The target is a bacterial acyl-CoA-binding protein: MSDDVKARFEQAMERSKSLPKQPPAVLLDLYGLFKQATAGDAAGKRPGAFDIRGRAKYDAWAARKGTSASDAMGAYVAYVEKLAGN

The starting binder is an antibody Fv, numbered sequentially along each chain: VH: QVQLQQSGPRLVRPSQTLSLTCAISGDTNKDVISVDSWIRQSPSRGLEWLGRTSPILPGRDDYAVSVKSRITVNPDTSRNQFTLQLNSVTPEDTALYYCARLTSDLESDDEPSLYWGQGTLVTVSS VL: QSALTQPASVSGSPGQSITISCTGTSSDIGADNYVSWYQQHPDKAPKVLLYEVNKRPSGVSSRFSGSKSGNTASLTISGLQAEDQADYHCSSEDDNHEDVFGGGTKLTVL

Predicted structure:
């Protein structure tokens, strides 16, 4: 993995903390890309139907299955830059 | 107090589309995440879950395999409602239909709350 | 035909404990499957008693408890009361993310 994309990803994670309040769907998309980038494909038990918040987070992560860490990092950076610059 | 009020026809002919609406009132907290479901009940099959949808995550709908080819559950957030459409009905679809909303606080680990509509008995018959 | 098997009826006397079973397969009531229980009085919608096997929402009496072993979930009602006379339904989410239900159990309190 390129040190350049990882460095930009780390910068984007820090930058995301200063974003204005985002809709739940946007937060879940960022979470899914973050998890795919740092932990790979979704693993572990999918939370039960009554754990709505936990299930939403797991599903956002699982939607990125097959995405490489590098591609997930790049997508995360692009998303944060769009939210911060736009 | 949260209430789910169902509306729709009580008699539908075979091959037509069954359409039901669930309207929610009395919900004052805008910061909850919710999942909306349809469940039906008949003497021969008992309770059957049909499908679920979320107003926040509309791409994450689940449907029962037995009806997946014929069913749509749609949120209507502008009217605080959600709908069931079941195509190509047969007498086997005769049942008491319930809508349900499961809610949880978006920012906390509060226990979920489950609310049910009053039920709508739908008969599919010529 | 219901996906999960429950006894059609059970009975008990006030003050007694009863257990209602709910049996499935490894794909719907296995180690990684969650089970829910619902109480339904005549002409009323179901009310959740337990979710995730043994979790009890606020407002549900501690007389209701749940367990799961092998492919069987159990609802136990201790200290039976007349108000407990109702239908009881089990439900699980199977390995295909479908909610499946038992056929229901009619509890009679004598």
């Amino acid at each position: 993995m390129s040190d350049d994309v990882k460095a930009r990803f780390e910068q984007a994670m820090e930058r995301s903390k200063s974003l204005p309040k985002q809709p739940p769907a946007v937060l879940l998309d960022l979470y899914g890309l973050f998890k795919q980038a740092t932990a790979g494909d979704a693993a572990g038990k999918r939370p039960g139907a009554f754990d709505i918040r936990g299930r939403a987070k797991y599903d956002a992560w699982a939607a990125r299955k097959g995405t490489s860490a590098s591609d997930a990092m790049g997508a995360y950076v692009a998303y944060v830059e769009k939210l911060a610059g736009n | 107090q949260v209430q789910l009020q169902q509306s729709g026809p009580r008699l539908v002919r075979p091959s037509q589309t069954l359409s039901l609406t669930c309207a929610i009132s009395g919900d004052t907290n805008k910061d909850v995440i919710s999942v909306d479901s349809w469940i039906r009940q008949s003497p021969s099959r008992g309770l059957e879950w049909l499908g679920r949808t979320s107003p926040i995550l509309p791409g994450r709908d689940d449907y029962a395999v037995s009806v997946k080819s014929r069913i749509t559950v749609n949120p209507d957030t502008s009217r605080n409602q959600f709908t069931l459409q079941l195509n190509s009905v047969t007498p086997e679809d005769t049942a008491l239909y319930y809508c349900a909303r499961l809610t949880s606080d978006l920012e906390s680990d509060d226990e979920p709350s489950l609310y049910w509509g009053q039920g709508t008995l739908v008969t599919v018959s010529s | 035909q219901s996906a999960l098997t429950q006894p059609a009826s059970v009975s008990g006397s006030p003050g007694q404990s009863i257990t209602i079973s709910c049996t499935g397969t490894s794909s719907d009531i296995g180690a990684d499957n969650y089970v829910s229980w619902y109480q339904q009085h005549p002409d009323k919608a179901p009310k959740v008693l337990l979710y995730e096997v043994n979790k009890r929402p606020s407002g549900v009496s501690s007389r209701f408890s749940g367990s799961k072993s092998g492919n069987t979930a159990s609802l136990t009602i201790s200290g039976l009361q007349a108000e407990d006379q109702a239908d009881y339904h089990c439900s699980s989410e199977d390995d295909n993310h479908e909610d499946v239900f038992g056929g229901g159990t009619k509890l009679t309190v004598l």

The site combines a target loop, K45 to D51, with helical surfaces around P24 to L28 and I52 to A60. Target F50 lies between the antibody's chains, while its neighbour I52 meets heavy-chain CDR-H1 and CDR-H3. Around this hydrophobic pair are the target's charged R46, R53, R55 and D59. All structures and changes in binding described here are computed rather than measured.

## Step 1: CDR-H2 and CDR-H3

With heavy-chain R60K/S104V, predicted binding holds steady. Lysine keeps the charge but loses arginine's salt bridge to target D59, and valine rests against target I52 as serine did. The parent sequence, meaning the best design so far, changes only on an improvement, so it stays as it is.

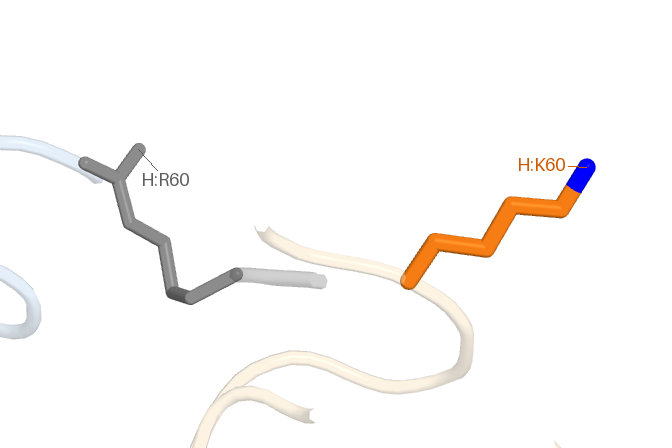
Heavy-chain R60K, with the old side chain (gray) overlaid on the new (orange); target residues, otherwise blue, are too distant to appear. Dashes in these pictures mark polar contacts in a single prediction; the description keeps to bonds found in a majority of the models.

## Step 2: CDR-H1 and the light-chain framework

Heavy-chain D31I with light-chain Y51F is expected to leave affinity intact. Isoleucine leans on target K21, which aspartate only grazed. Phenylalanine keeps the contact with target F50, suggesting that the tyrosine hydroxyl is dispensable.

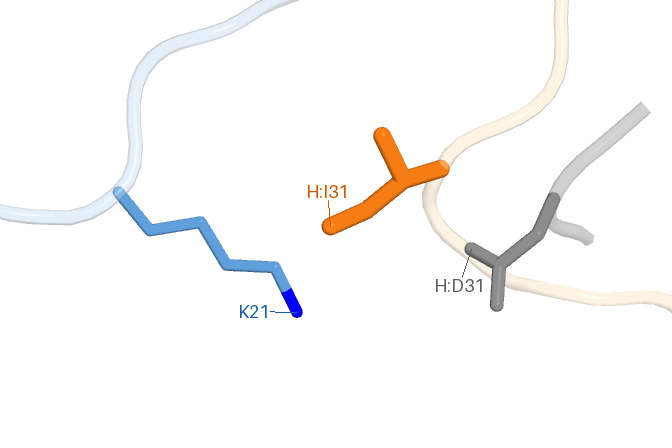
Heavy-chain D31I beside target K21.

## Step 3: CDR-H1 and CDR-H3

My reading of the prediction is that heavy-chain V32R/S108Q strengthens binding. Arginine brushes target P24 where valine had no lasting contact, and glutamine, like serine, scarcely reaches target R53. Heavy-chain D109 even loses its salt bridge to that arginine. The contacts do not explain the gain, but this becomes the parent sequence.

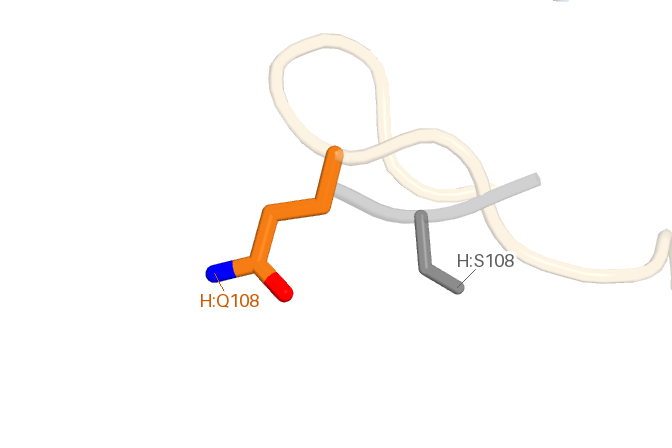
Heavy-chain S108Q, with no target residue near enough to draw.

## Step 4: Two tryptophans

Swapping in heavy-chain R32W/T103W gives a weaker predicted binder. Despite their size, the rings only skim target P24 and I52, as their predecessors did, and heavy-chain S104 loses its packing against I52. Added bulk may be disturbing CDR-H3.

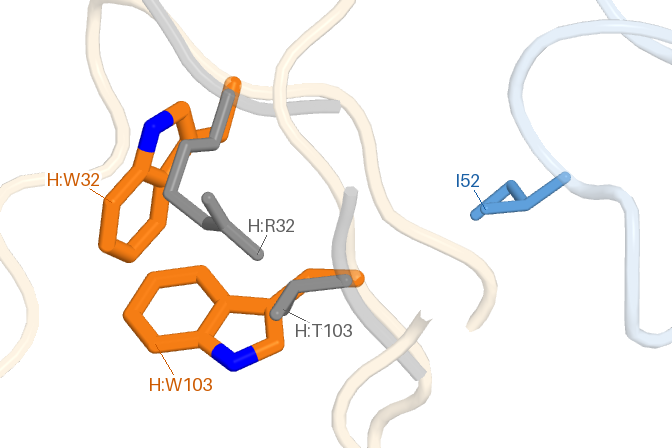
Heavy-chain R32W/T103W with target I52.

## Step 5: CDR-L1 and CDR-L2

Modeling suggests that the binder retains its affinity with light-chain Y34F/E52V. Tyrosine's contact with target G48 goes, as does glutamate's unfavorable approach to target D51, and neither replacement engages the target. The loss and the relief may cancel.

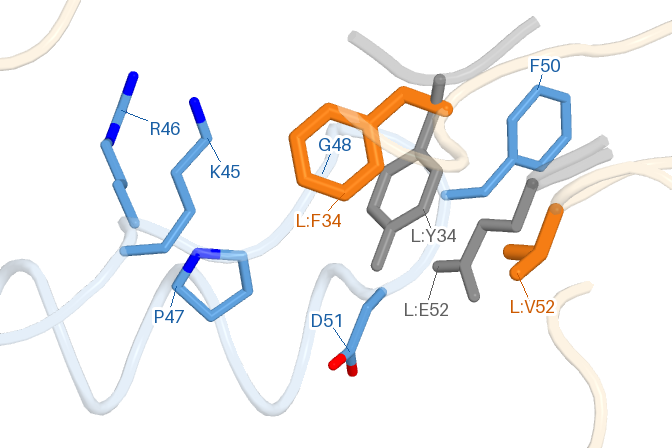
Light-chain Y34F/E52V along the target loop, including G48, F50 and D51.

## Step 6: Two tyrosines

Heavy-chain R52Y/T103Y is flagged for a large predicted loss of affinity. Replacing the arginine removes a positive charge near target R55, but its tyrosine finds no stable partner, and heavy-chain 103 stays marginal to target I52. The contacts leave the loss unexplained. An aromatic at 103 is shared with step 4 and is therefore suspect, though heavy-chain R52 could also have a structural role.

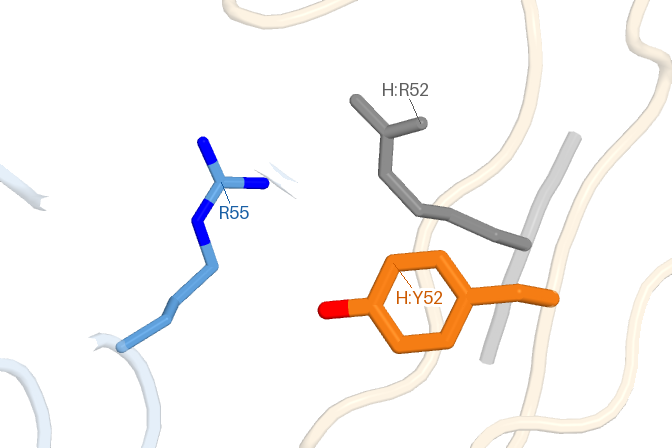
Heavy-chain R52Y near target R55.

## Step 7: Replacing two arginines

With heavy-chain R32I/R60E, computed binding is about the same. Isoleucine remains at the fringe of target P24. The charge reversal removes repulsion from target R46 but turns the salt bridge with target D59 into a like-charge pairing, plausibly exchanging one conflict for another.

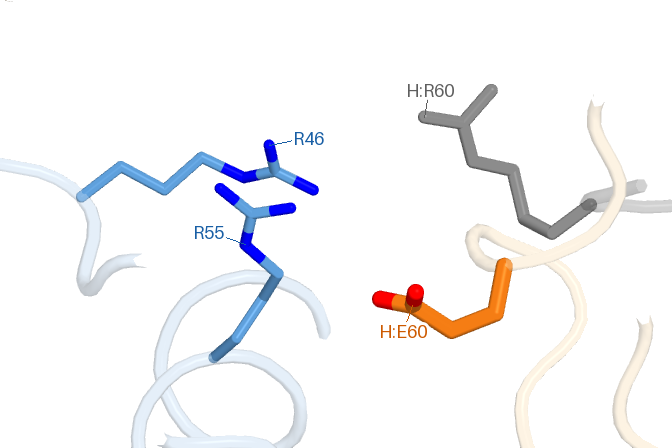
Heavy-chain R60E, the old binder overlaid on the new pose, with target R46 and R55.

## Step 8: Charged to aliphatic

Heavy-chain R60V/E107L is expected to preserve affinity. Valine gives up both the attraction to target D59 and the repulsion from target R46. Leucine keeps glutamate's packing on target L27 without its salt bridge to K21. Neither bridge seems essential, although a restored one between heavy-chain D109 and target R53 may compensate.

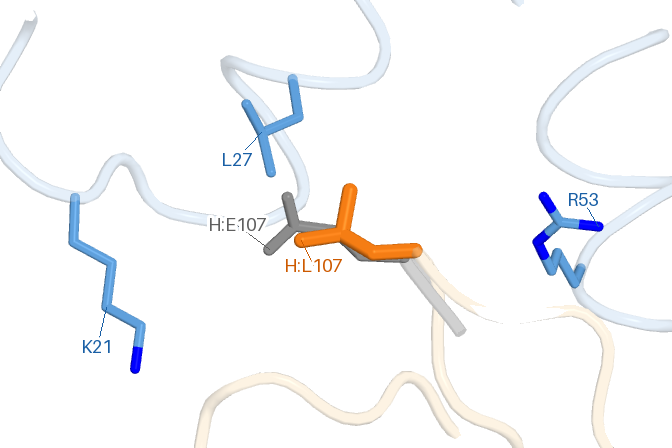
Heavy-chain E107L among target K21, L27 and R53.

## Step 9: Heavy-chain 57 and 108

My expectation is that heavy-chain L57V/Q108L leaves binding unchanged. In CDR-H2, the shorter valine shifts the contact along the target helix from A56 to D59 and A60. Leucine in CDR-H3 stays as peripheral to target R53 as glutamine was.

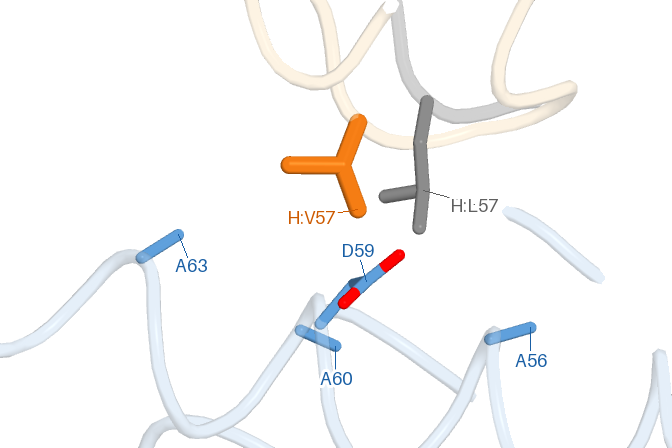
Heavy-chain L57V with target A56, D59, A60 and A63.

## Step 10: Two smaller side chains

Swapping in heavy-chain V35A/R60S yields a stronger predicted binder. Alanine largely withdraws from target I52, while serine sits against target D59 with neither the old salt bridge nor the repulsion from target R46. Heavy-chain L57 also reaches target A60.

Charge relief may help, but steps 7 and 8 remove the same arginine without a gain, so I cannot credit either mutation alone. Both enter the parent sequence.

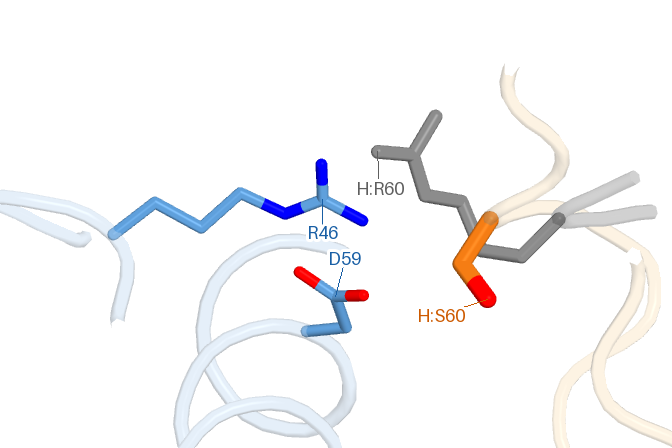
Heavy-chain R60S with target R46 and D59.

## Step 11: Heavy-chain 33 and 114

Modeling suggests that affinity survives heavy-chain I33V/L114N. In CDR-H1, valine holds target I52 but lets go of P24, and in CDR-H3, asparagine abandons leucine's contact with target F50. Other side chains cover both spots, which may explain the tolerance.

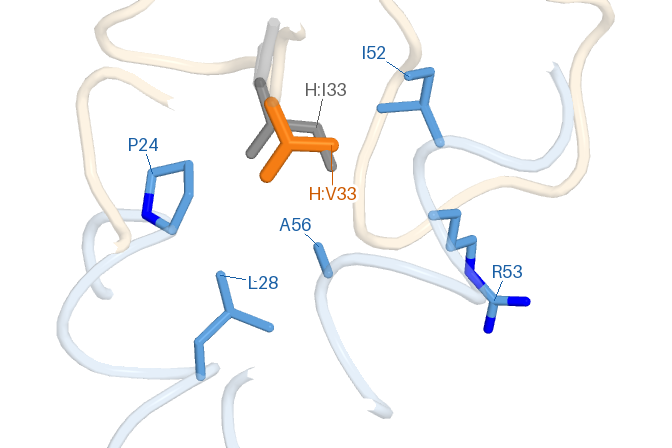
Heavy-chain I33V with target P24, L28, I52, R53 and A56.

## Step 12: Two aspartates

Heavy-chain E107D with light-chain H97D is flagged as neutral for predicted affinity. The shortened heavy-chain acid loses its bridge to target K21 and most of its contact with L27. The light-chain aspartate forms a salt bridge to target R46 where histidine simply packed, perhaps balancing that loss.

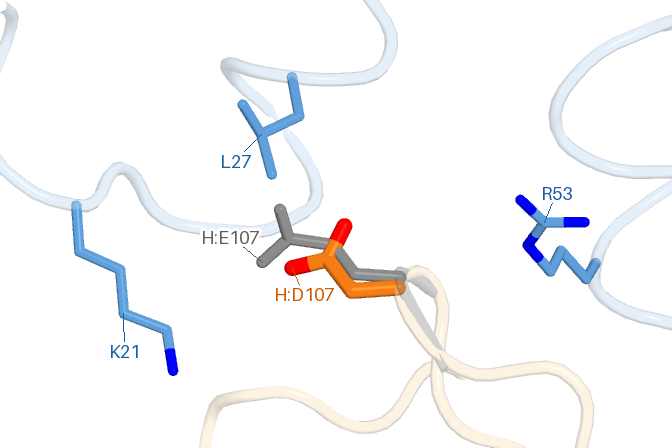
Heavy-chain E107D with target K21, L27 and R53.

## Step 13: CDR-H1 and CDR-L3

With heavy-chain A35M and light-chain H97A, modeled binding stays level. Methionine extends to target R55, whereas the original alanine only grazed I52. Trimming the histidine meanwhile sacrifices most of its contact with target R46.

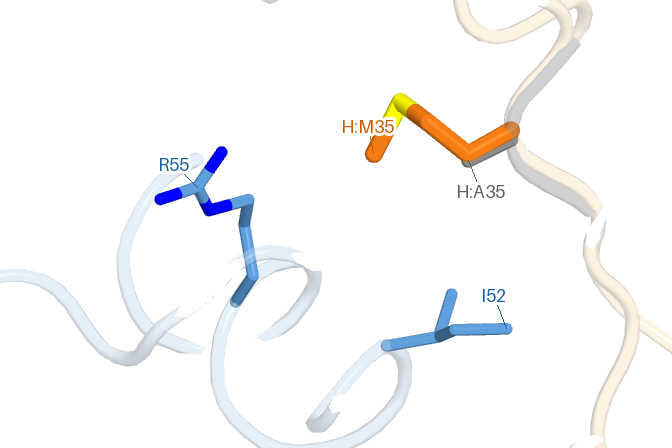
Heavy-chain A35M with target I52 and R55.

## Step 14: CDR-L1 and CDR-L3

Light-chain S36M/E93W is expected to leave affinity much as it is. Methionine takes over serine's contact with target F50. Tryptophan trades glutamate's salt bridge to target R55 and hydrogen bond to the A49 backbone for packing on target G48 and R55 and a bond to the R46 backbone. Heavy-chain contacts also shuffle, with no evident net benefit.

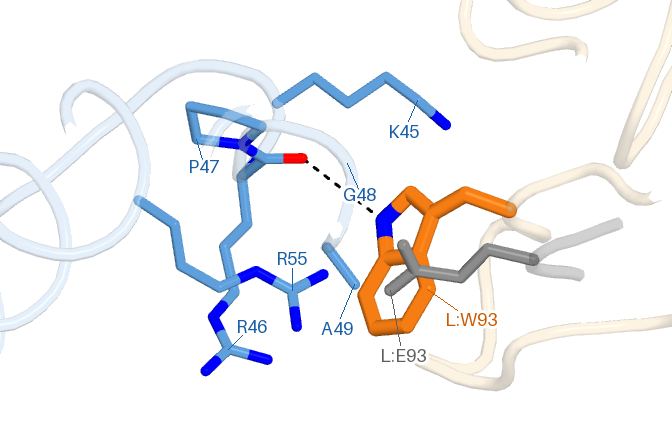
Light-chain E93W beside target K45 through A49 and R55.

## Step 15: Heavy-chain 35 and 104

I expect from the model that heavy-chain A35Y/S104A strengthens binding. Where alanine hardly reached target I52, tyrosine lies against target I52, R55 and A56, and hydrogen-bonds to D59 and the A56 backbone. Heavy-chain 104 keeps its contact with I52, and heavy-chain S60 and light-chain E52 gain hydrogen bonds to the target loop.

A ring with a polar tip suits this partly greasy, partly charged helix, making tyrosine the likelier contributor, though it is not tested alone. Both mutations join the parent sequence.

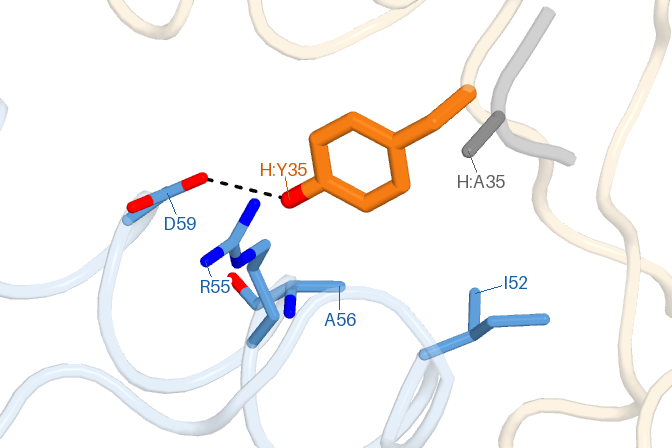
Heavy-chain A35Y with target I52, R55, A56 and D59.

## Step 16: CDR-H3 and CDR-L3

Swapping in heavy-chain L102N and light-chain H97P leaves a comparable binder in the prediction. Asparagine, close to leucine in size, still meets target F50 and I52, so shape may count for more than hydrophobicity here. Proline retains little of histidine's contact with target R46.

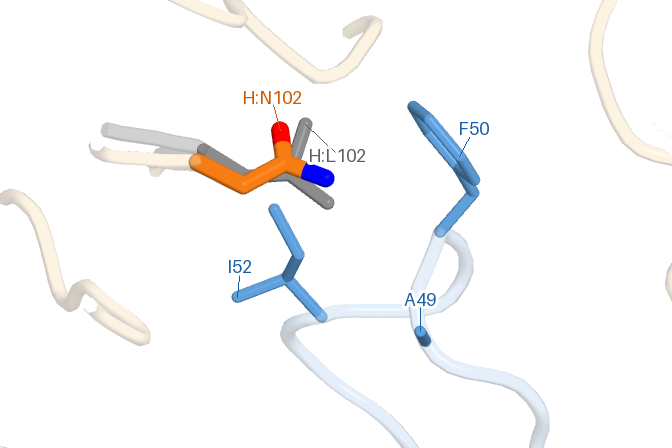
Heavy-chain L102N with target A49, F50 and I52.

## Step 17: Two positive charges

Modeling suggests that the binder loses a great deal of affinity with heavy-chain Y35K/P112R. Lysine still touches target I52 and R55, but lacks tyrosine's hydrogen bonds and brings positive charge near target R46. Arginine replaces proline's packing on target F50 and I52 with a bond to the F50 backbone and a salt bridge to target D51. These polar gains apparently fall short, and either mutation could be responsible.

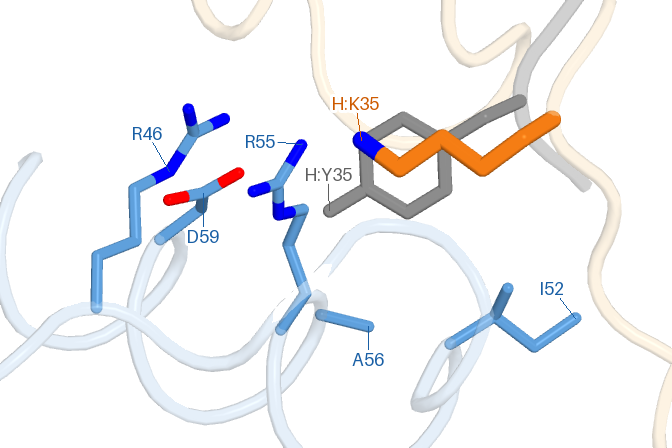
Heavy-chain Y35K with target R46, I52, R55, A56 and D59.

## Step 18: Neighbours in CDR-H2

Heavy-chain I56V/L57Q is flagged for little change in predicted affinity. Valine keeps target A25 and L28 but loses P24. Glutamine leaves target L28 and A56, stays against D59 and A60, and adds a hydrogen bond to the A60 backbone that may offset the lost packing.

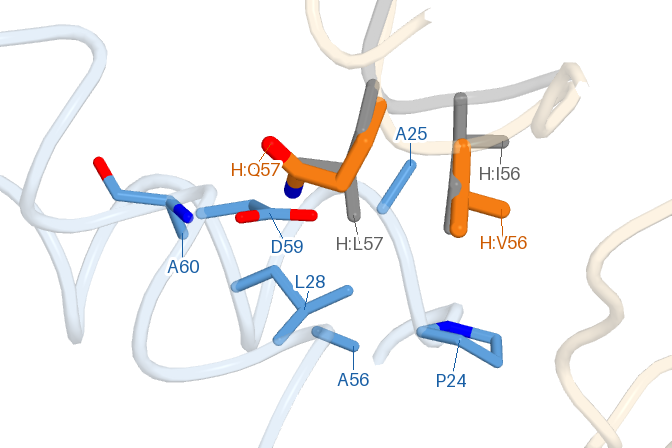
Heavy-chain I56V/L57Q with target P24, A25, L28, A56, D59 and A60.

## What the predictions favor

The best design comes from step 15 and carries heavy-chain V32R/V35Y/R60S/S104A/S108Q, with the light chain unchanged. It is predicted to bind far better than the start, through a confidently modeled interface.

Its sequence is: VH: QVQLQQSGPRLVRPSQTLSLTCAISGDTNKDRISYDSWIRQSPSRGLEWLGRTSPILPGSDDYAVSVKSRITVNPDTSRNQFTLQLNSVTPEDTALYYCARLTADLEQDDEPSLYWGQGTLVTVSS VL: QSALTQPASVSGSPGQSITISCTGTSSDIGADNYVSWYQQHPDKAPKVLLYEVNKRPSGVSSRFSGSKSGNTASLTISGLQAEDQADYHCSSEDDNHEDVFGGGTKLTVL

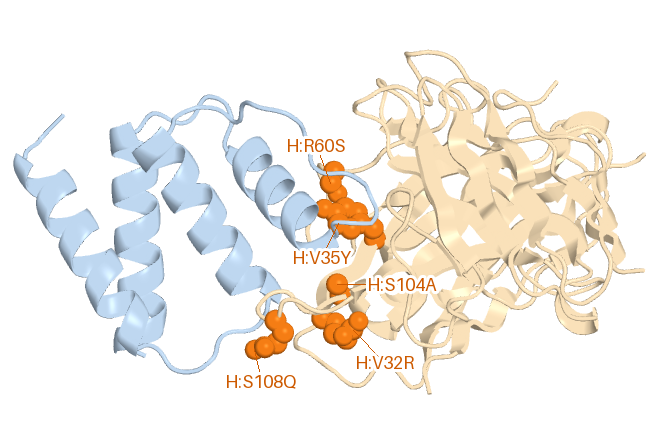
The final complex, with the target pale blue, the binder pale orange and side chains that differ from the start as orange spheres.

The predictions favor enclosing target F50 and I52. Heavy-chain L102 and P112 touch both, heavy-chain I33 and A104 cover I52, and light-chain V48 and Y51 cover F50. Aliphatic heavy-chain I56, L57 and L106 extend the packing over the target's P24 to L28 patch. Several of these positions tolerate modest trimming or a polar residue of similar size.

Beside that core, the favored combination is tyrosine at heavy-chain 35, supplying packing and hydrogen bonds along the target helix, and a small, neutral serine at heavy-chain 60, where either charge has a like-charged target neighbour. Acidic heavy-chain D31, heavy-chain D62 and light-chain E93 pair with target K21, R46 and R55 respectively, although extra salt bridges do not reliably improve predicted binding.

The things to avoid are inferred from paired mutations: large aromatics at heavy-chain 103, along with the accompanying heavy-chain R32W or R52Y, and positive charges at heavy-chain 35 and 112, where the predictions prefer uncharged rings fitted against the target's hydrophobic center.